# Mutating a minibinder against the hydrolase Pisl_0803

The target is the UPF0173 metal-dependent hydrolase Pisl_0803.

Target sequence: MQIRWFGHAAFILESGSLKILIDPWISNPLSPVSLQDVKNLKPTHILVTHDHFDHLGDAIDISKATGAPIVGTYELTLEVAEKGIPEAQTLPMNIGGTIKLGDGVEIYMTQALHTANRGAPSGFVIATPEGTVYHAGDTGLFKDMELIAELYDIDVALLPIGSVFTMGPREAAIAVQLLRPKKVVPMHYNTFPLIKQDPEDFKSRVEAISRVKVYLMKPGDTLRI

Starting binder sequence: SEEELKEEFEIALKIVENFKKKFKKRSDDVYIELYMKDGKMHLEAKGDDEEMRNDISNFSFYYGLEFRFYSSDGELIEERRVR

The two are predicted to dock like this:
């Protein structure tokens, strides 16, 4: 399984025949790739945690160019349909629900302690035969993260550390204790002036309170599990 | 620093140009401008598109910009100041 970061909250996960693009704001200031580069990857699915511009991002353009369905809350799928995505090219779900994508891949939608313009903010667990990834989306710290760890053995957690609008390093280190992942990758930091963080501070905090490995990815890096 | 502010302004301009491309396709009355005044970045926009207002308001907040949004009729709809 391969996990590639495009900056901010934008990732692609590759497992078997599936290429799962998540929160594809490809035009973010940290992005190492063009929108066309991502279209050429031919993602098979596009997961969107919520409809803020920095997460919904380029999802509609990519879906139109590639045919990849957009996965999100029911209300998010209505929103993208209003913007020209055929309803047959959406996969609606909701918080606490599960869908199957084939090849033994399951998507579980988690709660997220945040906001959205339409519908509700969410996160995703992507469970595959090759590994399980939790993409938290934008969220504050919440105790029920420990329930996610009861449902899934998380190989990699992708957690926001930007503070102000999400968890900062302190809260995210506690989230790691609740989630008990094998590895954690910080995201959603240094993209805007108000969310500047030292990722080494996050790494130090996590390693002080657990055995969880922190991977400090750069935009464009690939993590293999 | 003055160099950091210049770099941040250039990054913000690229984001604003993407907003212009997205929303000017829908209406000729759309106006979005990022500029420097008194050492601060200012974002002004005009239009009636709810999505545009949401996106640009969120961006102005995330980026810490002085912000004004007007209806197409020129009525001030939203304003945010940075301290």
């Amino acid at each position: 399984m391969q996990i590639r970061w495009f900056g901010h909250a934008a990732f692609i996960l590759e497992s078997g025949s599936l290429k799962i693009l998540i929160d594809p704001w490809i035009s973010n200031p940290l992005s190492p790739v063009s929108l066309q580069d991502v279209k050429n990857l031919k993602p098979t699915h596009i997961l969107v945690t919520h409809d803020h511009f920095d997460h919904l991002g380029d999802a509609i353009d990519i879906s139109k160019a590639t045919g990849a369905p957009i996965v999100g809350t029911y209300e998010l799928t209505l929103e993208v349909a209003e913007k020209g995505i055929p309803e047959a090219q959406t996969l609606p779900m909701n918080i606490g629900g599960t869908i199957k994508l084939g090849d033994g891949v399951e998507i579980y939608m988690t709660q997220a302690l945040h906001t959205a313009n339409r519908g509700a903010p969410s996160g995703f667990v992507i469970a595959t035969p090759e590994g399980t990834v939790y993409h938290a989306g934008d969220t504050g710290l919440f105790k029920d993260m420990e329930l996610i760890a009861e449902l899934y053995d998380i190989d990699v957690a992708l957690l926001p550390i930007g503070s102000v609008f999400t968890m900062g390093p302190r809260e995210a280190a506690i989230a790691v204790q609740l989630l008990r992942p094998k590895k954690v990758v910080p995201m959603h930091y240094n993209t805007f002036p108000l969310i500047k963080q030292d990722p080494e501070d996050f790494k130090s905090r996590v390693e002080a309170i657990s055995r969880v490995k922190v991977y400090l990815m750069k935009p464009g890096d690939t993590l293999r599990i | 620093s003055e160099e950091e502010l210049k770099e941040e302004f250039e990054i913000a301009l690229k984001i604003v140009e993407n907003f212009k491309k997205k929303f000017k396709k829908r209406s000729d009355d759309v106006y979005i401008e990022l500029y420097m005044k008194d050492g601060k970045m200012h974002l002004e926009a005009k239009g009636d598109d709810e999505e545009m207002r949401n996106d640009i308001s969120n961006f102005s907040f995330y980026y810490g910009l002085e912000f004004r949004f007007y209806s197409s009729d020129g009525e001030l709809i939203e304003e945010r100041r940075v301290r």

All structures and binding outcomes here are computed predictions, and none has been measured in the laboratory.

## 1. I11T and N18L

In the binder's first helix, Ile11 rests on target Pro29, while Asn18 only grazes target Ser27. With I11T and N18L, the variant is a far poorer predicted binder, so the starting design remains the parent sequence.

The variant cannot be placed reliably on the target. Smaller, more polar threonine may cover the proline ring less well, but either mutation could be responsible.

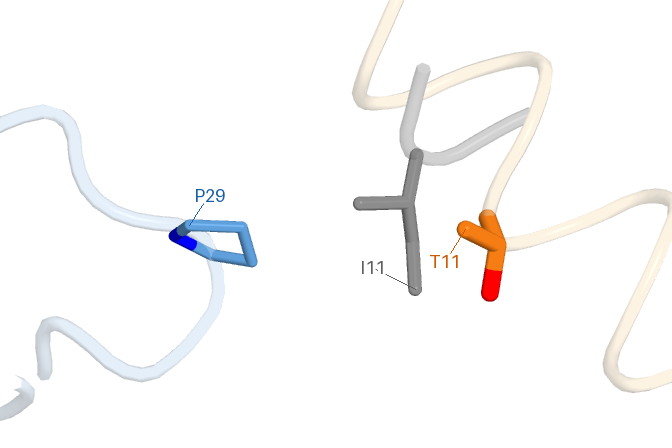
I11T near target Pro29, overlaid on the earlier design's pose, with the old side chain gray, the new one orange and the target blue. These views use one predicted model apiece and draw its polar contacts as dashes; a bond that most other predictions lack is treated as absent in the text.

## 2. G64K

Binder Gly64, in the third strand, lies just within reach of target Leu194. G64K is computed to be favorable and joins the parent sequence.

Lysine also only brushes Leu194, but nearby binder Tyr62 gains contact with target Ile195 and loses a hydrogen bond to target His52. The benefit may be indirect, with the replacement of flexible glycine adjusting how the strand sits.

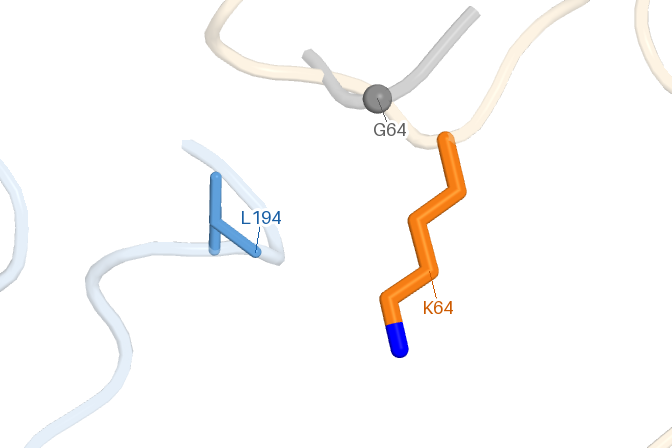
G64K beside target Leu194.

## 3. F61D and Y62F

Binder Phe61 ends the second helix against target Phe165. Its neighbor Tyr62 nestles among target Phe53, Asp54, Phe165, His188, Phe192 and Ile195, hydrogen bonding to Asp54 and His188. Together, F61D and Y62F are computed to be unfavorable.

Phe62 keeps the hydrophobic contacts but, lacking a hydroxyl, loses Asp54 and His188. Asp61 still meets Phe165, putting a charge against a nonpolar ring. Either change could carry the cost.

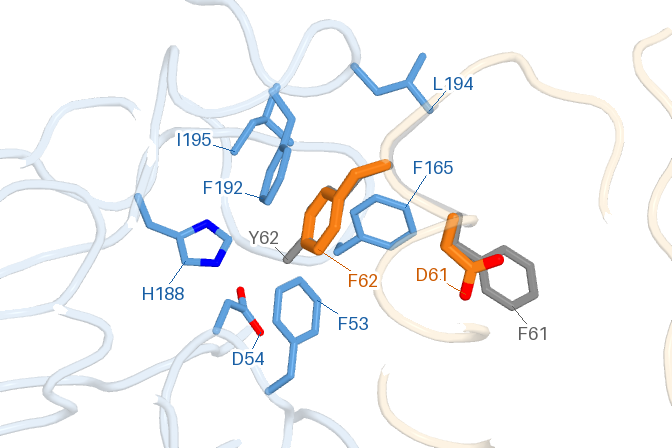
F61D and Y62F among target Phe53, Asp54, Phe165, His188 and Phe192.

## 4. F61I

F61I alone replaces the binder ring that leans on target Phe165. The result is a poorer predicted binder.

Isoleucine still touches Phe165, and binder Lys64 settles against target Leu194. However, binder Ile15 loses target Trp25, binder Phe59 loses target Phe192, and binder Tyr62 loses its hydrogen bond to target Asp54. The branched side chain may shift the fit of the whole interface.

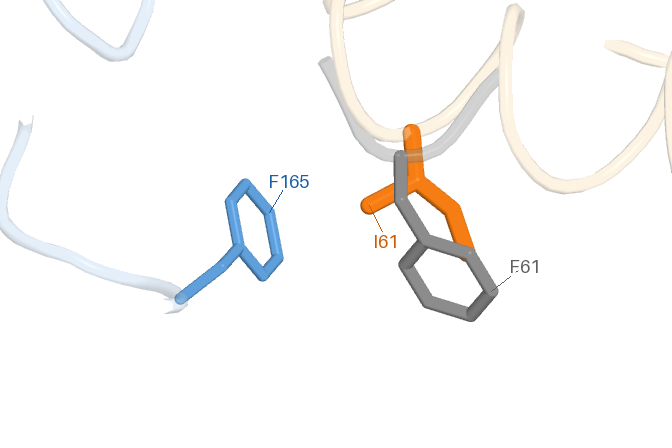
F61I beside target Phe165.

## 5. F19V

Phe19, in the binder's first helix, lies against target Phe53. F19V is computed to be strongly unfavorable.

Val19 makes no lasting contact with the target. Valine is hydrophobic too, but it is probably too short to reach the Phe53 ring.

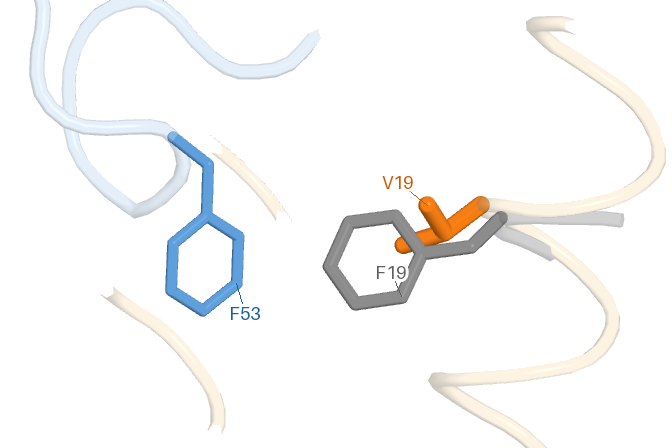
F19V with target Phe53.

## 6. E8A and N58D

Binder Glu8 touches target Pro193, and binder Asn58, in the second helix, touches target Phe53. Combining E8A with N58D gives a much poorer predicted binder.

No dependable bound arrangement emerges. Alanine offers Pro193 less surface, and aspartate brings a charge beside an aromatic ring, but these possible costs cannot be separated.

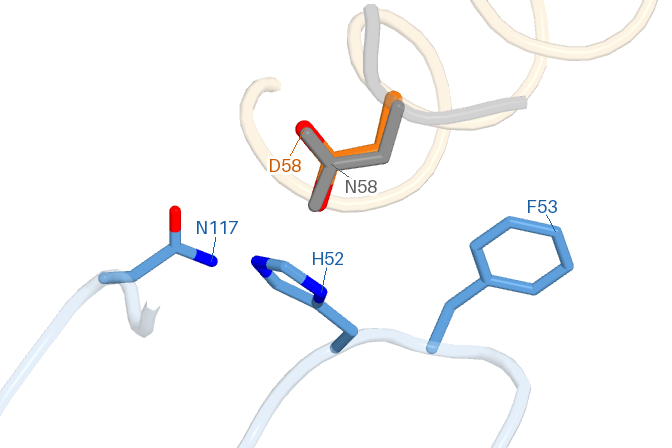
N58D with target His52, Phe53 and Asn117.

## 7. D55R and F61Y

In the binder's second helix, Asp55 contacts target Phe53 and Phe61 contacts target Phe165. D55R plus F61Y is computed to be highly unfavorable.

The modelled complex is too uncertain to interpret. Arginine reverses a charge and adds bulk, while tyrosine adds a hydroxyl, and either might disturb the packing.

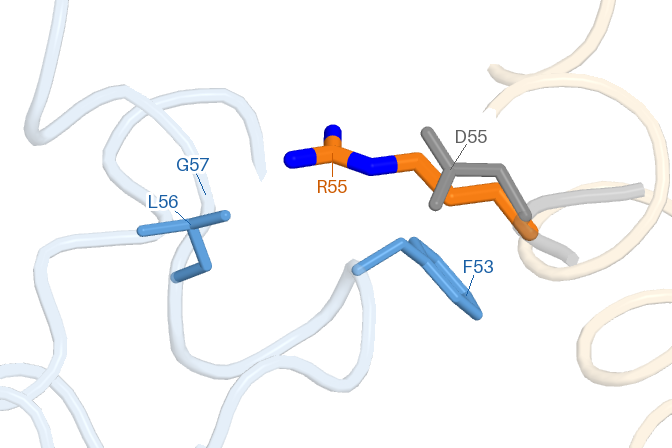
D55R overlaid on the earlier design's pose, with target Phe53, Leu56 and Gly57.

## 8. N58T

N58T changes the binder asparagine that sits against target Phe53. Predicted binding is about the same, and the mutation is not kept.

Threonine maintains that contact, although binder Tyr62 loses its own with Phe53. Another small, neutral side chain appears acceptable here.

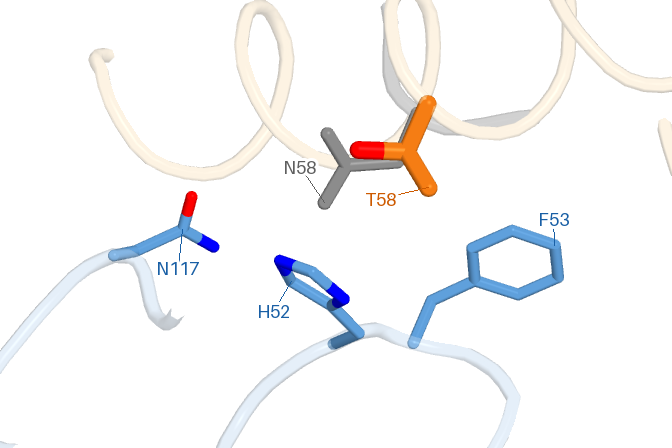
N58T with target His52, Phe53 and Asn117.

## 9. N54L

Binder Asn54, in the second helix, rests against target Asn117. N54L leaves predicted binding essentially unchanged, so the parent sequence stands.

Leucine touches Asn117 as well, which suggests that this contact does not depend on the binder's amide group.

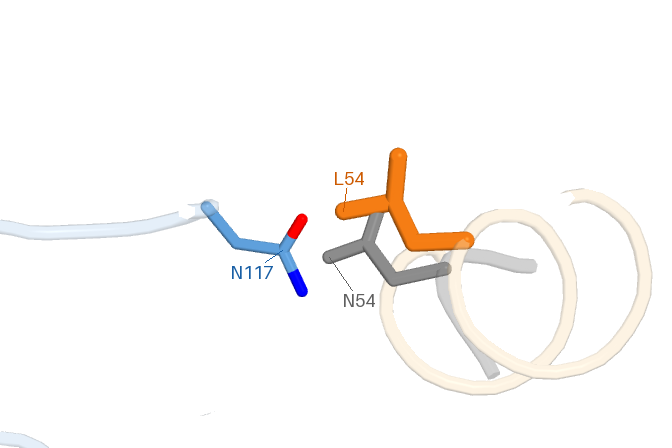
N54L beside target Asn117.

## 10. Y62I

Y62I removes the binder ring lodged among target Phe53, Phe165, Phe192 and Ile195, at the position that hydrogen bonds to target Asp54 and His188. This variant is a far poorer predicted binder.

It has no well-defined position on the target. Isoleucine probably cannot match the reach and flat surface of tyrosine, and its side chain cannot hydrogen bond.

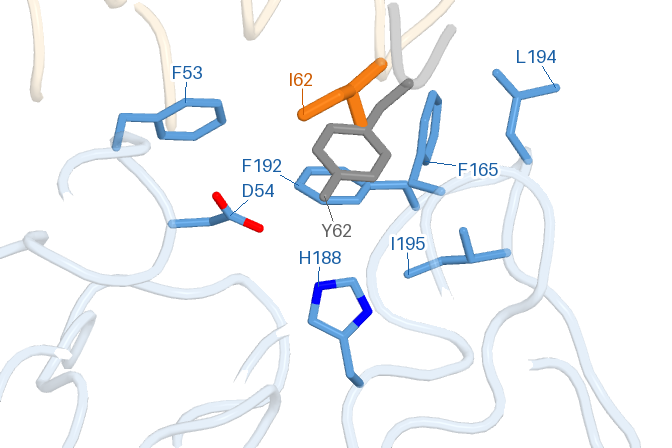
Y62I with target Phe53, Asp54, Phe165, His188, Phe192 and Ile195.

## 11. V30S and N58Q

Binder Val30 sits in a loop without regular target contact, while binder Asn58 touches target Phe53. V30S with N58Q is computed to be favorable, and both join G64K in the parent sequence.

Gln58 reaches target His52 as well as Phe53, and binder Tyr62 gains target Leu194. Glutamine's extra methylene plausibly supplies reach without charge. Ser30 stays out of the interface, though an indirect contribution cannot be excluded.

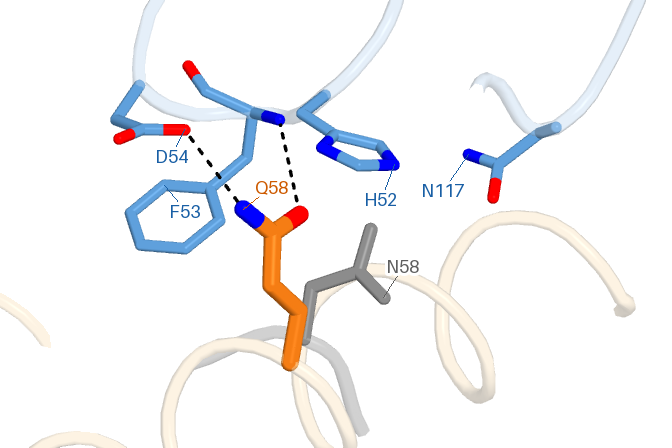
N58Q with target His52, Phe53, Asp54 and Asn117.

## 12. I15W

Ile15, in the binder's first helix, fits against target Trp25 and Pro29. A much poorer predicted binder results from I15W.

No trustworthy complex is obtained. Tryptophan's double ring is likely too large for the space that isoleucine occupies.

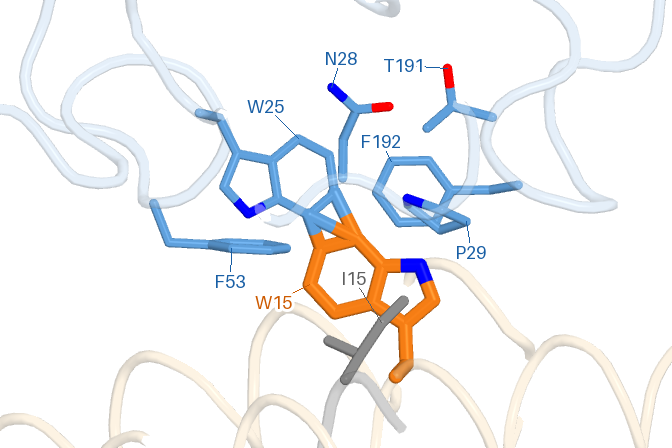
I15W with target Trp25, Pro29, Phe53 and Phe192.

## 13. K25A and F59L

Binder Lys25 is a loop residue outside the interface, whereas binder Phe59 bridges target Phe53 and Phe192. K25A with F59L is computed to be roughly neutral, and neither is carried forward.

Leu59 keeps Phe53 but loses Phe192, and Ala25 gains no partner. The loss may be tolerable because binder Tyr62 and Tyr63 still cover Phe192.

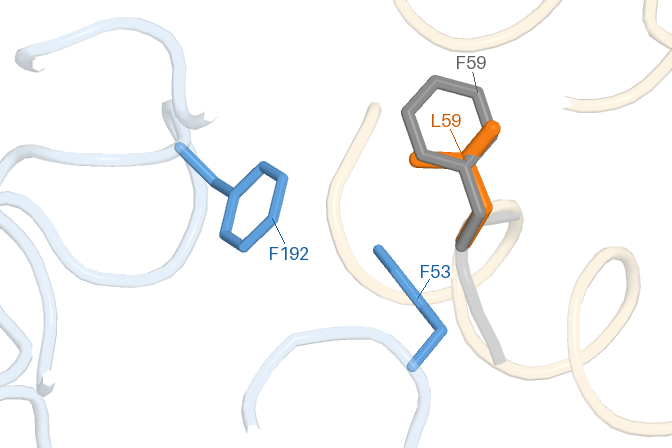
F59L with target Phe53 and Phe192.

## 14. E8D and N18G

Binder Glu8 meets target Pro193, and binder Asn18 skims target Ser27. Shortening both through E8D and N18G makes little difference to predicted binding, and the parent sequence stays as it is.

Asp8 retains Pro193, while Gly18 has no persistent contact. Binder Glu51 also ends up near target Glu79, a like charge. The light touch on Ser27 appears dispensable.

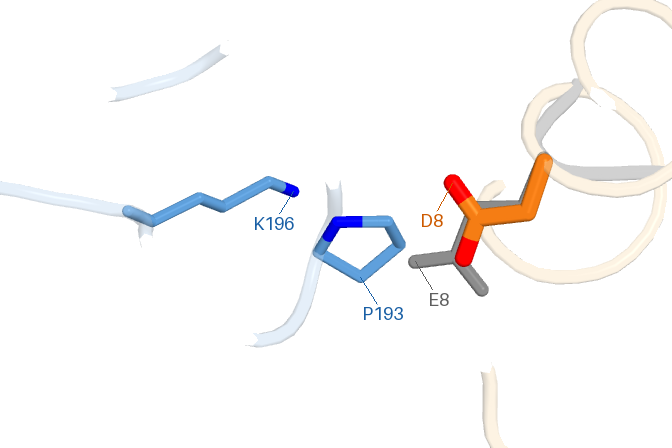
E8D with target Pro193 and Lys196.

## 15. I11S and Y63H

Binder Ile11 covers target Pro29, and binder Tyr63, in the third strand, lies on target Phe192 and Pro193. I11S and Y63H together yield a poorer predicted binder.

His63 keeps both partners, but Ser11 scarcely reaches Pro29. Among other shifts, binder Asn54 loses target Asn117, and binder Tyr62 trades target Leu194 for His188. Reduced hydrophobic cover on Pro29 would also fit variant 1, although neither variant isolates position 11.

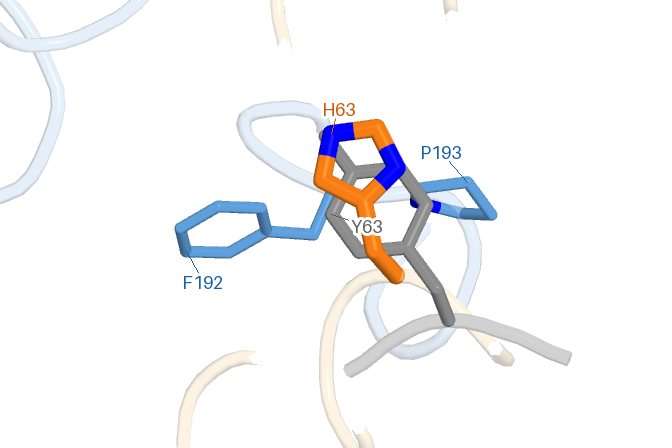
Y63H with target Phe192 and Pro193.

## 16. E8D and F61P

E8D shortens the binder glutamate on target Pro193, and F61P replaces the binder ring on target Phe165. The pair is computed to be favorable and enters the parent sequence.

Asp8 and Pro61 keep the same partners, so the contacts do not explain the gain. Proline may suit the backbone where helix gives way to strand, in a way that isoleucine does not. E8D is neutral alongside N18G, which points toward F61P, but neither is tested alone.

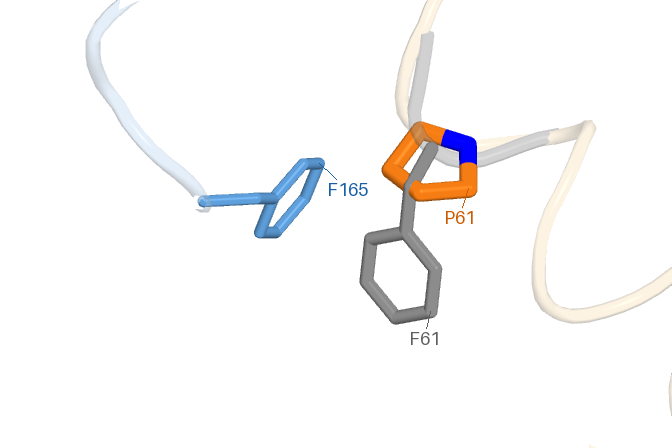
F61P beside target Phe165.

## The resulting design and what the target wants

Variant 16 is the best overall and a far better predicted binder than the starting design. It carries E8D, V30S, N58Q, F61P and G64K, and its interface is modelled with confidence.

Final binder sequence: SEEELKEDFEIALKIVENFKKKFKKRSDDSYIELYMKDGKMHLEAKGDDEEMRNDISQFSPYYKLEFRFYSSDGELIEERRVR

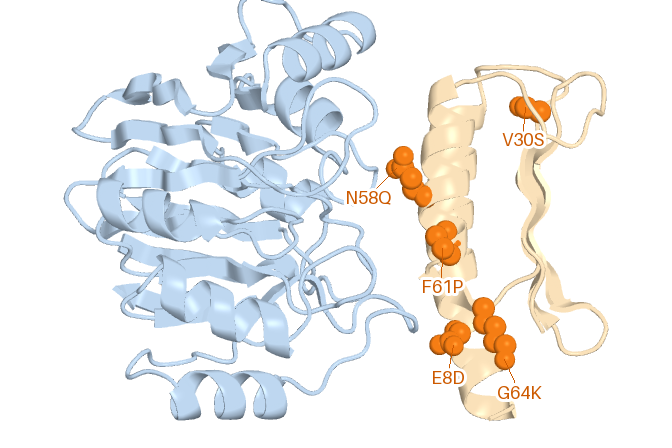
The final complex, with the target pale blue, the binder pale orange and the mutated side chains as orange spheres.

The predictions favor a binder that covers the aromatic rings and prolines of the target's loops with closely fitting side chains. Binder Tyr62 is central, finishing against target Phe53, Phe165, Phe192, Leu194 and Ile195, with a backbone-to-backbone hydrogen bond to Leu194. Beside it, binder Tyr63 covers target Phe192 and Pro193. In the binder's first helix, the preferred residues are a phenylalanine at 19 to reach target Phe53, a medium-sized hydrophobe at 15 for target Trp25 and Pro29, and probably another at 11.

Neutral glutamine at binder position 58 and proline at 61 are favored in the combinations tried, and lysine at 64 is favored on its own. Binder positions 18, 54 and 59 appear more tolerant. The predictions argue against swapping the rings at 19 or 62 for short branched side chains, crowding 15, or placing isoleucine at 61. With less certainty, they also discourage small polar residues at 11 and a negative charge at 58.